The binder covered a patch of β-strands and loops on a META domain-containing protein from Paracoccus, and reached across to a helical stretch near the target's N-terminus. It was a minibinder of 77 residues, built from three helices.

Target sequence: MIRPAAIAATALLGLAACEPAATANATVEGNVPLESYYMVGIGQDAAPERNMAIRFTENQIIGSGPCNSFTATNAATLPAIQVSSFVPTAAPCNESALEQRFFNAMRQATSADYSGGVLLVKGPTYMQFEPGRPL

Starting binder sequence: MNFFEGKSDEEVYKKHNQAIVIASRFSKKKGVPFRLSETNQKIYQLYDEGSPESRKEFRKLVNEYQSKVLDFIIKNQ

The predicted pose of the binder on its target:
Amino acid sequence: MIRPAAIAATALLGLAACEPAATANATVEGNVPLESYYMVGIGQDAAPERNMAIRFTENQIIGSGPCNSFTATNAATLPAIQVSSFVPTAAPCNESALEQRFFNAMRQATSADYSGGVLLVKGPTYMQFEPGRPL
Amino acid sequence: MNFFEGKSDEEVYKKHNQAIVIASRFSKKKGVPFRLSETNQKIYQLYDEGSPESRKEFRKLVNEYQSKVLDFIIKNQ
Repeated sequence: MIRPAAIAATALLGLAACEPAATANATVEGNVPLESYYMVGIGQDAAPERNMAIRFTENQIIGSGPCNSFTATNAATLPAIQVSSFVPTAAPCNESALEQRFFNAMRQATSADYSGGVLLVKGPTYMQFEPGRPL
Repeated sequence: MNFFEGKSDEEVYKKHNQAIVIASRFSKKKGVPFRLSETNQKIYQLYDEGSPESRKEFRKLVNEYQSKVLDFIIKNQ
């Protein structure tokens, strides 16, 4: 008898793709929906707490971490990214290492790719986000 | 096991993206850490290179990752 978890895992990994989609009314630039995303992975680490998020506009990337937020100007056109300005807040943060990695990865981002319901932000460190509100 | 027999590279790419989300959500639900593959960035780089050799290695690494996610889920039910 196959355990329920094994059935669910097999269904998830082996069945036909039924990808979550951005909202039907989201503006799209360079195949990137201009909406909010929360981080699910950075480099080799999962980010399960859903406390690091970004939102794209036509020429800005607005983000938040556990302690601080940032506004970045994108001098390129999506899906290309070239951060020309990065303005973070400066709240004290006892658990700052992951937020610092997030902010540093965003400063150095070079492109975005939205596929399979996931936003991949590429650069020296890759980040994965899924659509949705932060916690 | 070959999770992707008969699937295009584009379908495998989408499935890899979905597996990252699934592992992250399951990790949160169970409170058990899951580390993404140290090869995850290489997986995407191999896809982008686009040569037949790079796509073959891409598919191999994605298949290995799917096994790790499945094992993680089964182990932590």

All structures here were computed, so every effect on binding is a prediction rather than a measurement.

At the start, the binder's first helix lay across target Val40, Val118 and Glu130, the following loop ran along target Gln44, and the second helix met target Tyr126. Each trial applied several swaps to the working design, the best sequence found up to that point.

Trial 1 made the swaps N17Y/L36Q/I74M, and predicted affinity fell sharply. No reliable complex could be modelled. Binder Asn17 had hydrogen-bonded to the backbone of target Ser115, while binder Leu36 had nestled against target Gly41 and Gln44 through Ala46. Tyrosine may have been too bulky for the first site, or glutamine too polar for the second.

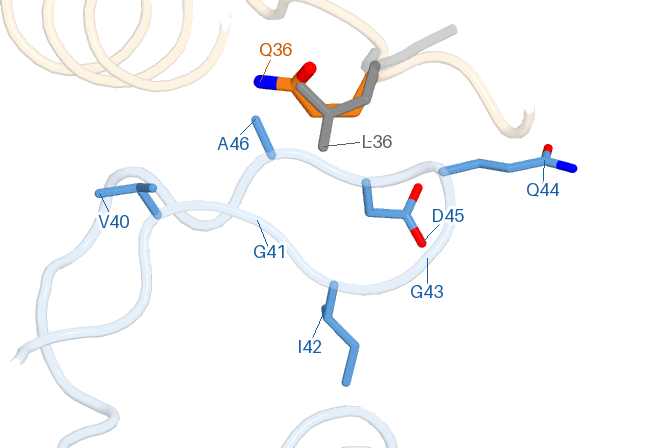
L36Q is overlaid on the earlier pose near target Gly41, Gln44 and Ala46, with the old side chain gray, the new one orange and target residues blue. Dashes in these pictures mark polar contacts in a single prediction; the text goes by what most predictions agree on, which may be fewer bonds.

With R25Y/K28M in trial 2, predicted affinity dropped steeply. In the binder's first helix, Tyr25 gave up the arginine's salt bridge to target Glu130, while Met28 kept contact with target Pro48 and Arg50 and added Leu135. The extra packing apparently could not repay the lost charge pairing.

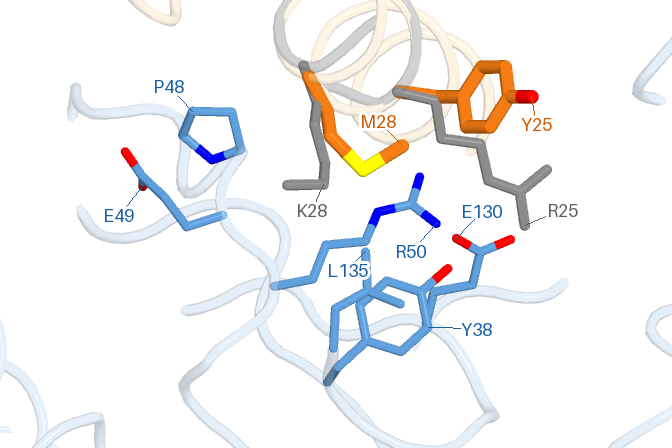
R25Y and K28M are shown with target Pro48, Arg50, Glu130 and Leu135.

Trial 3, I73M/I74K, left predicted affinity essentially unchanged. Neither position, near the end of the binder's third helix, touched the target consistently before or after, which probably explains the tolerance. The starting sequence remained the working design.

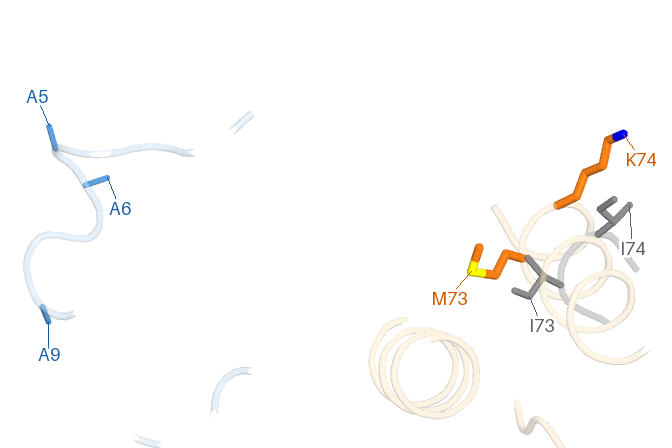
I73M and I74K appear near target Ala5, Ala6 and Ala9.

Predicted affinity also held level with K7R/V21I/F34V in trial 4. The longer binder Ile21 reached target Val118 as well as Glu130. Binder position 7 had no lasting contact, and position 34 only grazed target Ala46 with either side chain. The swaps were not kept.

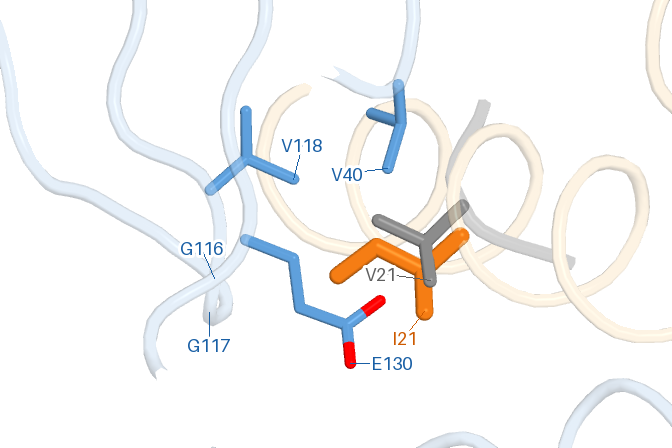
V21I is shown beside target Val118 and Glu130.

In trial 5, Q18N/S24T lowered predicted affinity. Binder Asn18 and Thr24 formed hydrogen bonds to the backbones of target Leu15 and Val40, respectively, but binder Lys28 lost its packing against target Arg50. New hydrogen bonds need not bring a net gain, since polar groups must shed water to form them.

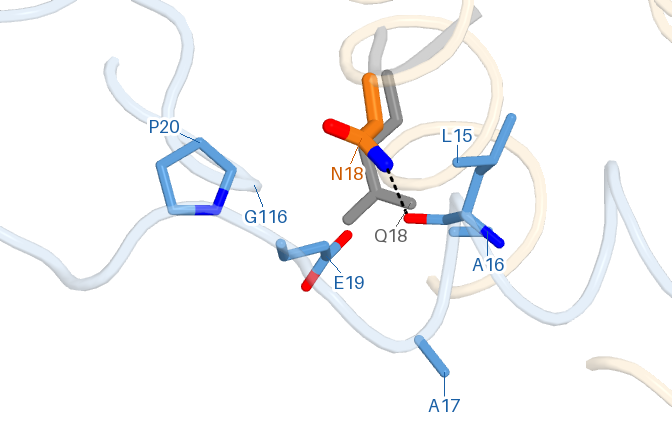
Q18N is shown with target Leu15, Ala17 and Glu19.

Trial 6 introduced Q18R/Y44A/Q66E, and the fall in predicted affinity was large. The binder no longer had a dependable modelled position. Its Gln18 had made only glancing contacts and Gln66 no stable ones, whereas its Tyr44 had covered target Leu120 and Tyr126. Removing that ring from the second helix was the likeliest cause.

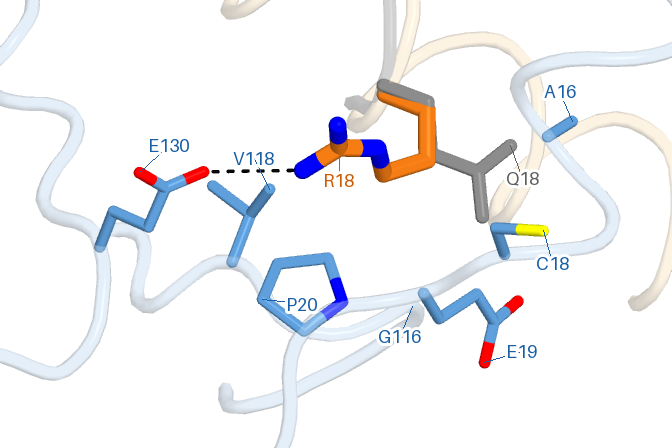
Q18R appears among target Glu19, Gly116, Val118 and Glu130.

N17L/K28R, in trial 7, raised predicted affinity. Binder Leu17 traded a hydrogen bond to the backbone of target Ser115 for packing against Ser115 and Val118, a plausible fit for a nonpolar side chain. Binder Arg28 formed a salt bridge with target Glu130, despite lying near the like charge of target Arg50. Binder Tyr44 also gained a hydrogen bond to target Gln128. Either swap could have driven the gain, and both entered the working design.

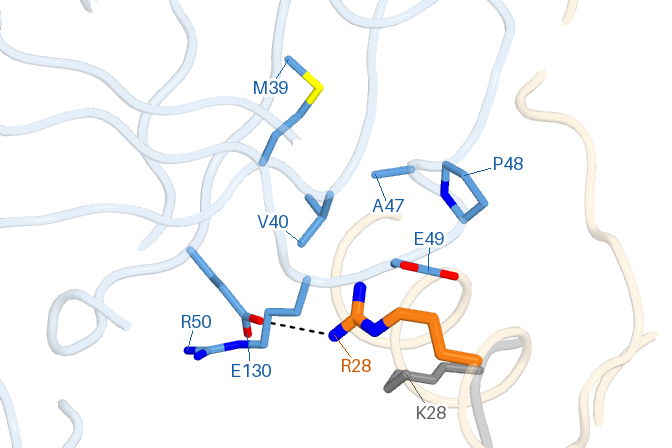
K28R is shown with target Pro48, Glu49, Arg50 and Glu130.

Trial 8 tested I22P/Q77S, which sent predicted affinity far down. Binder Ile22 had packed against target Leu12, and proline lost that contact. Proline also lacks the backbone NH that a helix needs, so it may have distorted the first helix. Binder position 77 had no persistent contact in either form.

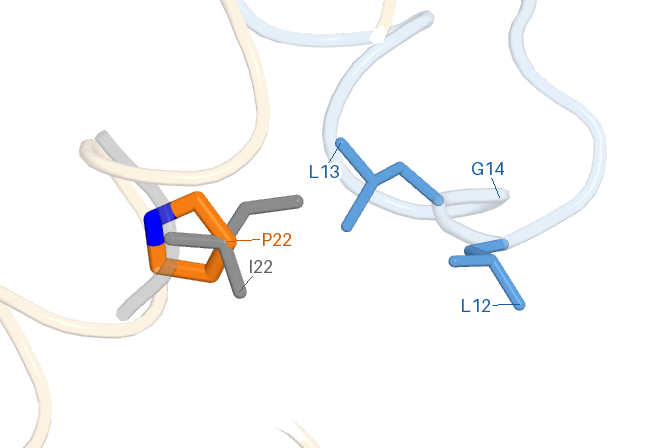
I22P is shown near target Leu12, Leu13 and Gly14.

A steep fall in predicted affinity followed A19I/D48S in trial 9. Binder Asp48, in the second helix, had formed a salt bridge with target Lys122, which the neutral serine scarcely reached. This was the visible loss, although Ile19, with no regular target contact, could have disturbed the binder itself.

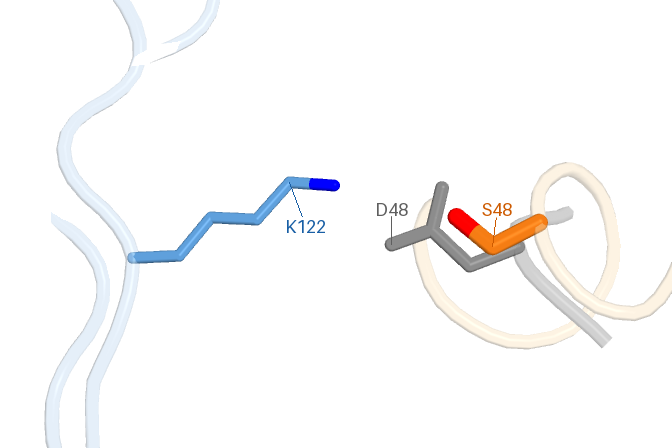
D48S is shown opposite target Lys122.

In trial 10, R25F/Q41M reduced predicted affinity greatly. Binder Met41 broadened its packing from target Tyr126 to Gly43 and Thr125, but binder Phe25 lost the salt bridge to target Glu130, and binder Tyr13 lost its hydrogen bond to target Asp113. As in trial 2, an aromatic ring seemed a poor substitute for the charge of Arg25.

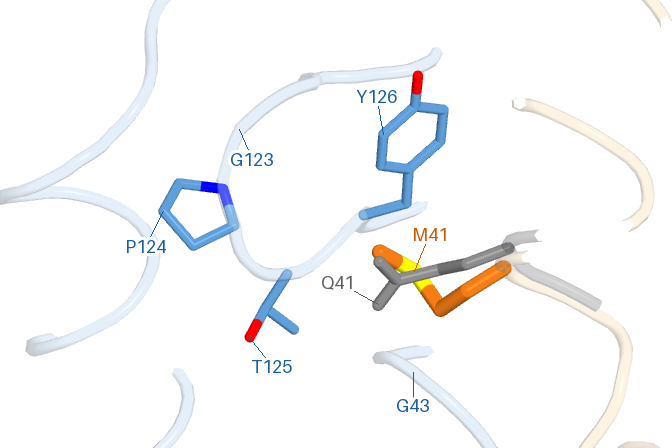
Q41M appears with target Gly43, Thr125 and Tyr126.

Predicted affinity fell with K15M/R28K/E38D in trial 11. Binder Met15 packed against target Leu13, and binder Asp38 preserved contact with target Gln44. Restoring lysine at binder position 28 exchanged the salt bridge to target Glu130 for one to Glu49. Together with trial 7, this suggested a preference for arginine there, though the accompanying swaps left it unproven.

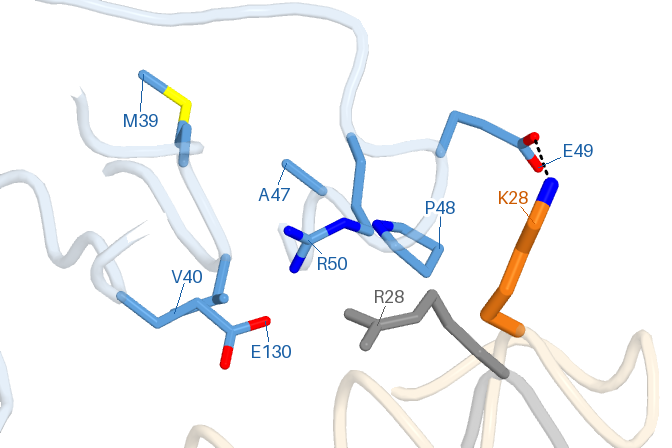
R28K is shown with target Pro48, Glu49 and Glu130.

Trial 12 combined Y13F/L17E, and predicted affinity plunged. Modelling found no convincing placement for the binder. Phe13 lacked the hydroxyl that could hydrogen-bond to target Asp113, and Glu17 put a charge where leucine had met target Val118. Either change could have undermined the seating of the first helix.

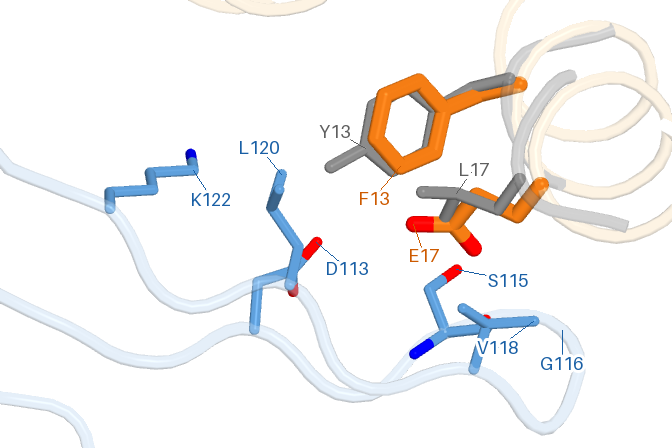
Y13F and L17E are overlaid on the earlier pose near target Asp113, Ser115 and Val118.

K14Q/K15Y, in trial 13, caused a large fall in predicted affinity. Binder Gln14 still lay against target Gly116 and binder Tyr15 gained packing on target Leu13, while binder Val21 lost contact with target Glu130. Two positive charges had gone, but the contacts did not clearly explain so large an effect.

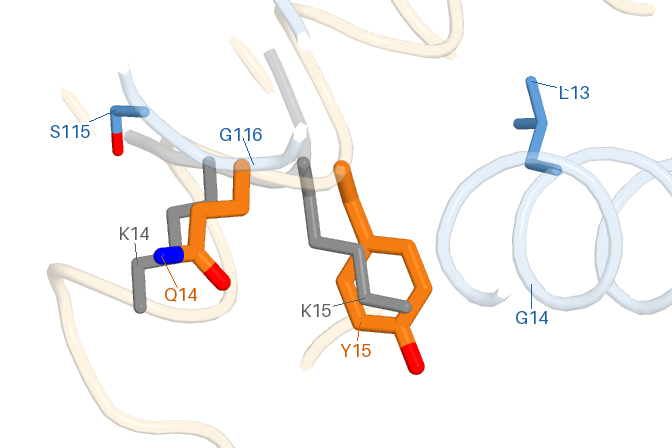
K14Q and K15Y are shown with target Leu13, Ser115 and Gly116.

In trial 14, V21A/V22 shortening by the swaps V21A/I22V cut predicted affinity severely. Binder Ala21 merely brushed target Val118 and Glu130, against which valine had packed, and binder Val22 no longer held target Leu12. The shorter side chains probably left gaps beneath the first helix.

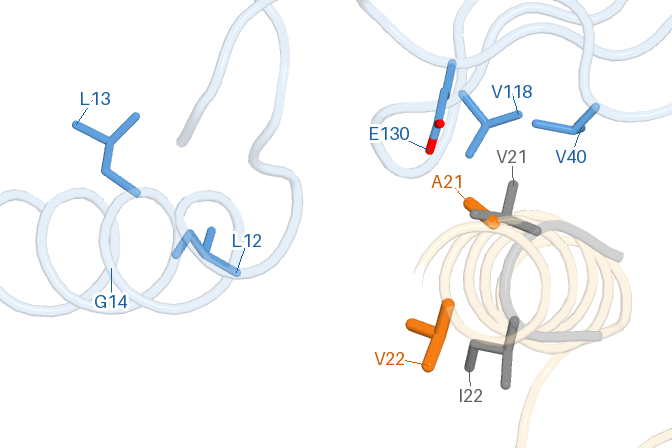
V21A and I22V appear with target Leu12, Val118 and Glu130.

Predicted affinity dropped heavily with L17T/R35I in trial 15. Binder Thr17 kept contact with target Val118 but not Ser115, and Ile35 in the binder's loop lost the arginine's hydrogen bond to target Gln44. Binder Tyr44 also lost its bond to target Gln128. Threonine, smaller and less suited to helices, may have filled leucine's place poorly.

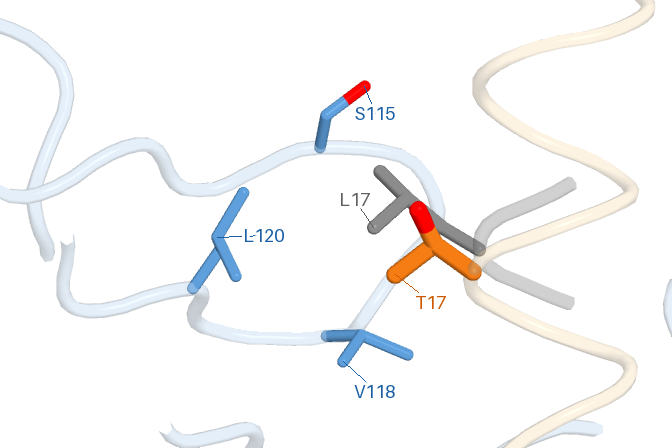
L17T is shown with target Ser115, Val118 and Leu120.

Trial 16 made the swaps A19S/Q41D, and predicted affinity rose. Binder Ser19 had no consistent target contact, and binder Asp41 packed against target Tyr126 as glutamine had. Elsewhere, binder Phe34 gained a backbone hydrogen bond with target Ala46. Aspartate may have stabilized the start of the second helix, but the contacts left the cause unclear. Both swaps joined the working design.

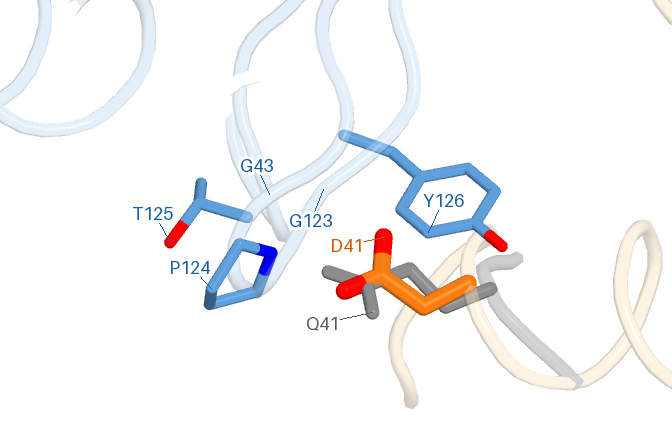
Q41D is shown with target Gly43, Pro124 and Tyr126.

With T39S/Y44D/Q45M in trial 17, predicted affinity fell drastically. No trustworthy complex emerged. Binder Thr39 and Gln45 had made little or no target contact, but binder Tyr44 had packed against target Leu120, Tyr126 and Gln128. A small, charged aspartate could hardly cover that surface, and the result echoed trial 6.

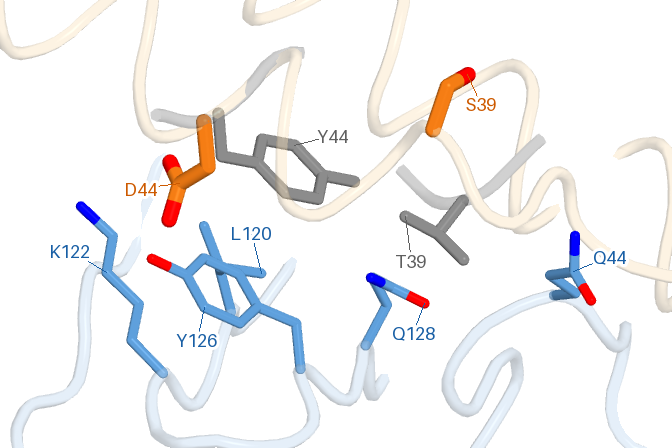
T39S and Y44D are overlaid on the earlier pose near target Gln44, Leu120, Tyr126 and Gln128.

In trial 18, R35L/D41Q brought predicted affinity down. Binder Leu35 lost the arginine's hydrogen bond to target Gln44 and salt bridge to target Asp45. Binder Gln41 added hydrogen bonding to the target backbone around Pro124 and Tyr126. The fall was consistent with a preference for Asp41, but could also have come from placing leucine beside polar groups.

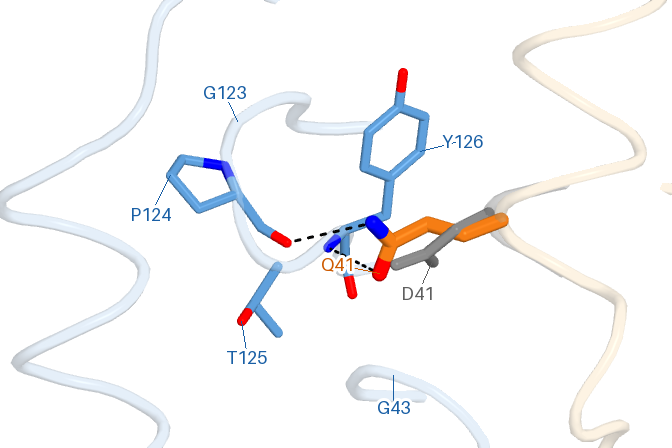
D41Q is shown near target Pro124 and Tyr126, with the old binder overlaid on the new pose.

Trial 19 introduced R35K/K42L/V69I, and predicted affinity climbed. None of the new side chains touched the target consistently, so this variant did without Arg35's bonds to target Gln44 and Asp45. Binder Tyr13 and Leu17 gained packing against target Leu120, and binder Gln18 against target Gly116, while binder Ser24 and Arg28 lost some contacts. The benefit was presumably indirect and could not be assigned to one swap. All three were kept.

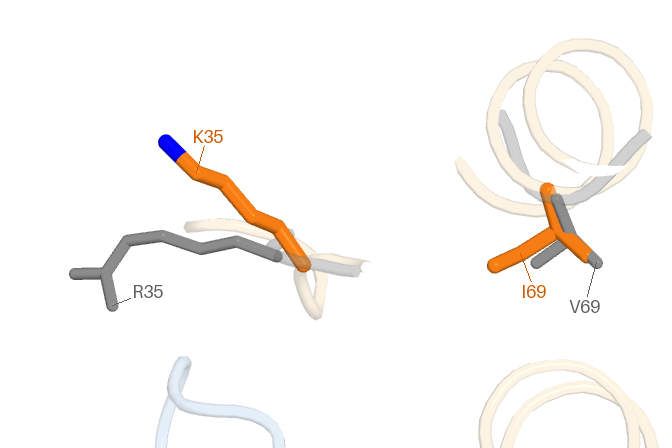
R35K and V69I are shown with the old binder overlaid on the new pose and no target residue close enough to draw.

That variant was the best overall. It carried N17L/A19S/K28R/R35K/Q41D/K42L/V69I, had a confidently modelled interface, and stood far above the starting design in predicted affinity.

Final binder sequence: MNFFEGKSDEEVYKKHLQSIVIASRFSRKKGVPFKLSETNDLIYQLYDEGSPESRKEFRKLVNEYQSKILDFIIKNQ

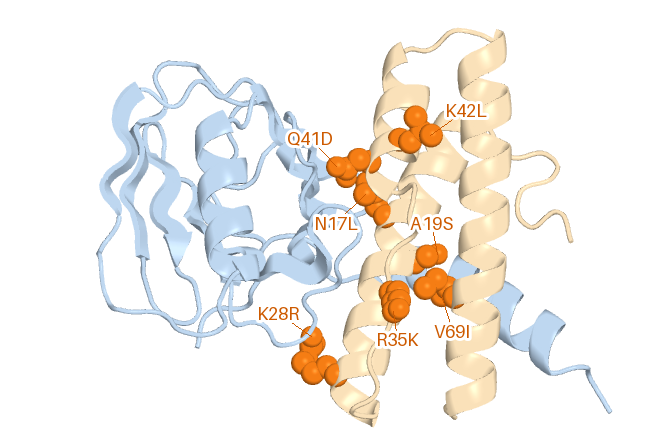
The final complex shows the target in pale blue and the binder in pale orange, with side chains that differ from the start as orange spheres.

Although no swap was tested alone, the predictions favored a binder that covered the target's nonpolar residues and paired with the charges around them. For packing, they favored binder Leu17 against target Val118 and Leu120, valine or isoleucine at binder position 21, binder Ile22 against target Leu12, and binder Leu36 along the loop around target Gln44. Binder Tyr44 supplied a broad ring over target Leu120 and Tyr126, with the short, acidic binder Asp41 nearby.

For polar contacts, the predictions favored binder Arg25 and Arg28 toward target Glu130, binder Asp48 toward target Lys122, and binder Tyr13 toward target Asp113. They weighed against shrinking the side chains at binder positions 21, 22 and 44, placing a bulky or charged residue at 17, putting proline in the first helix, and trading salt bridges for extra packing.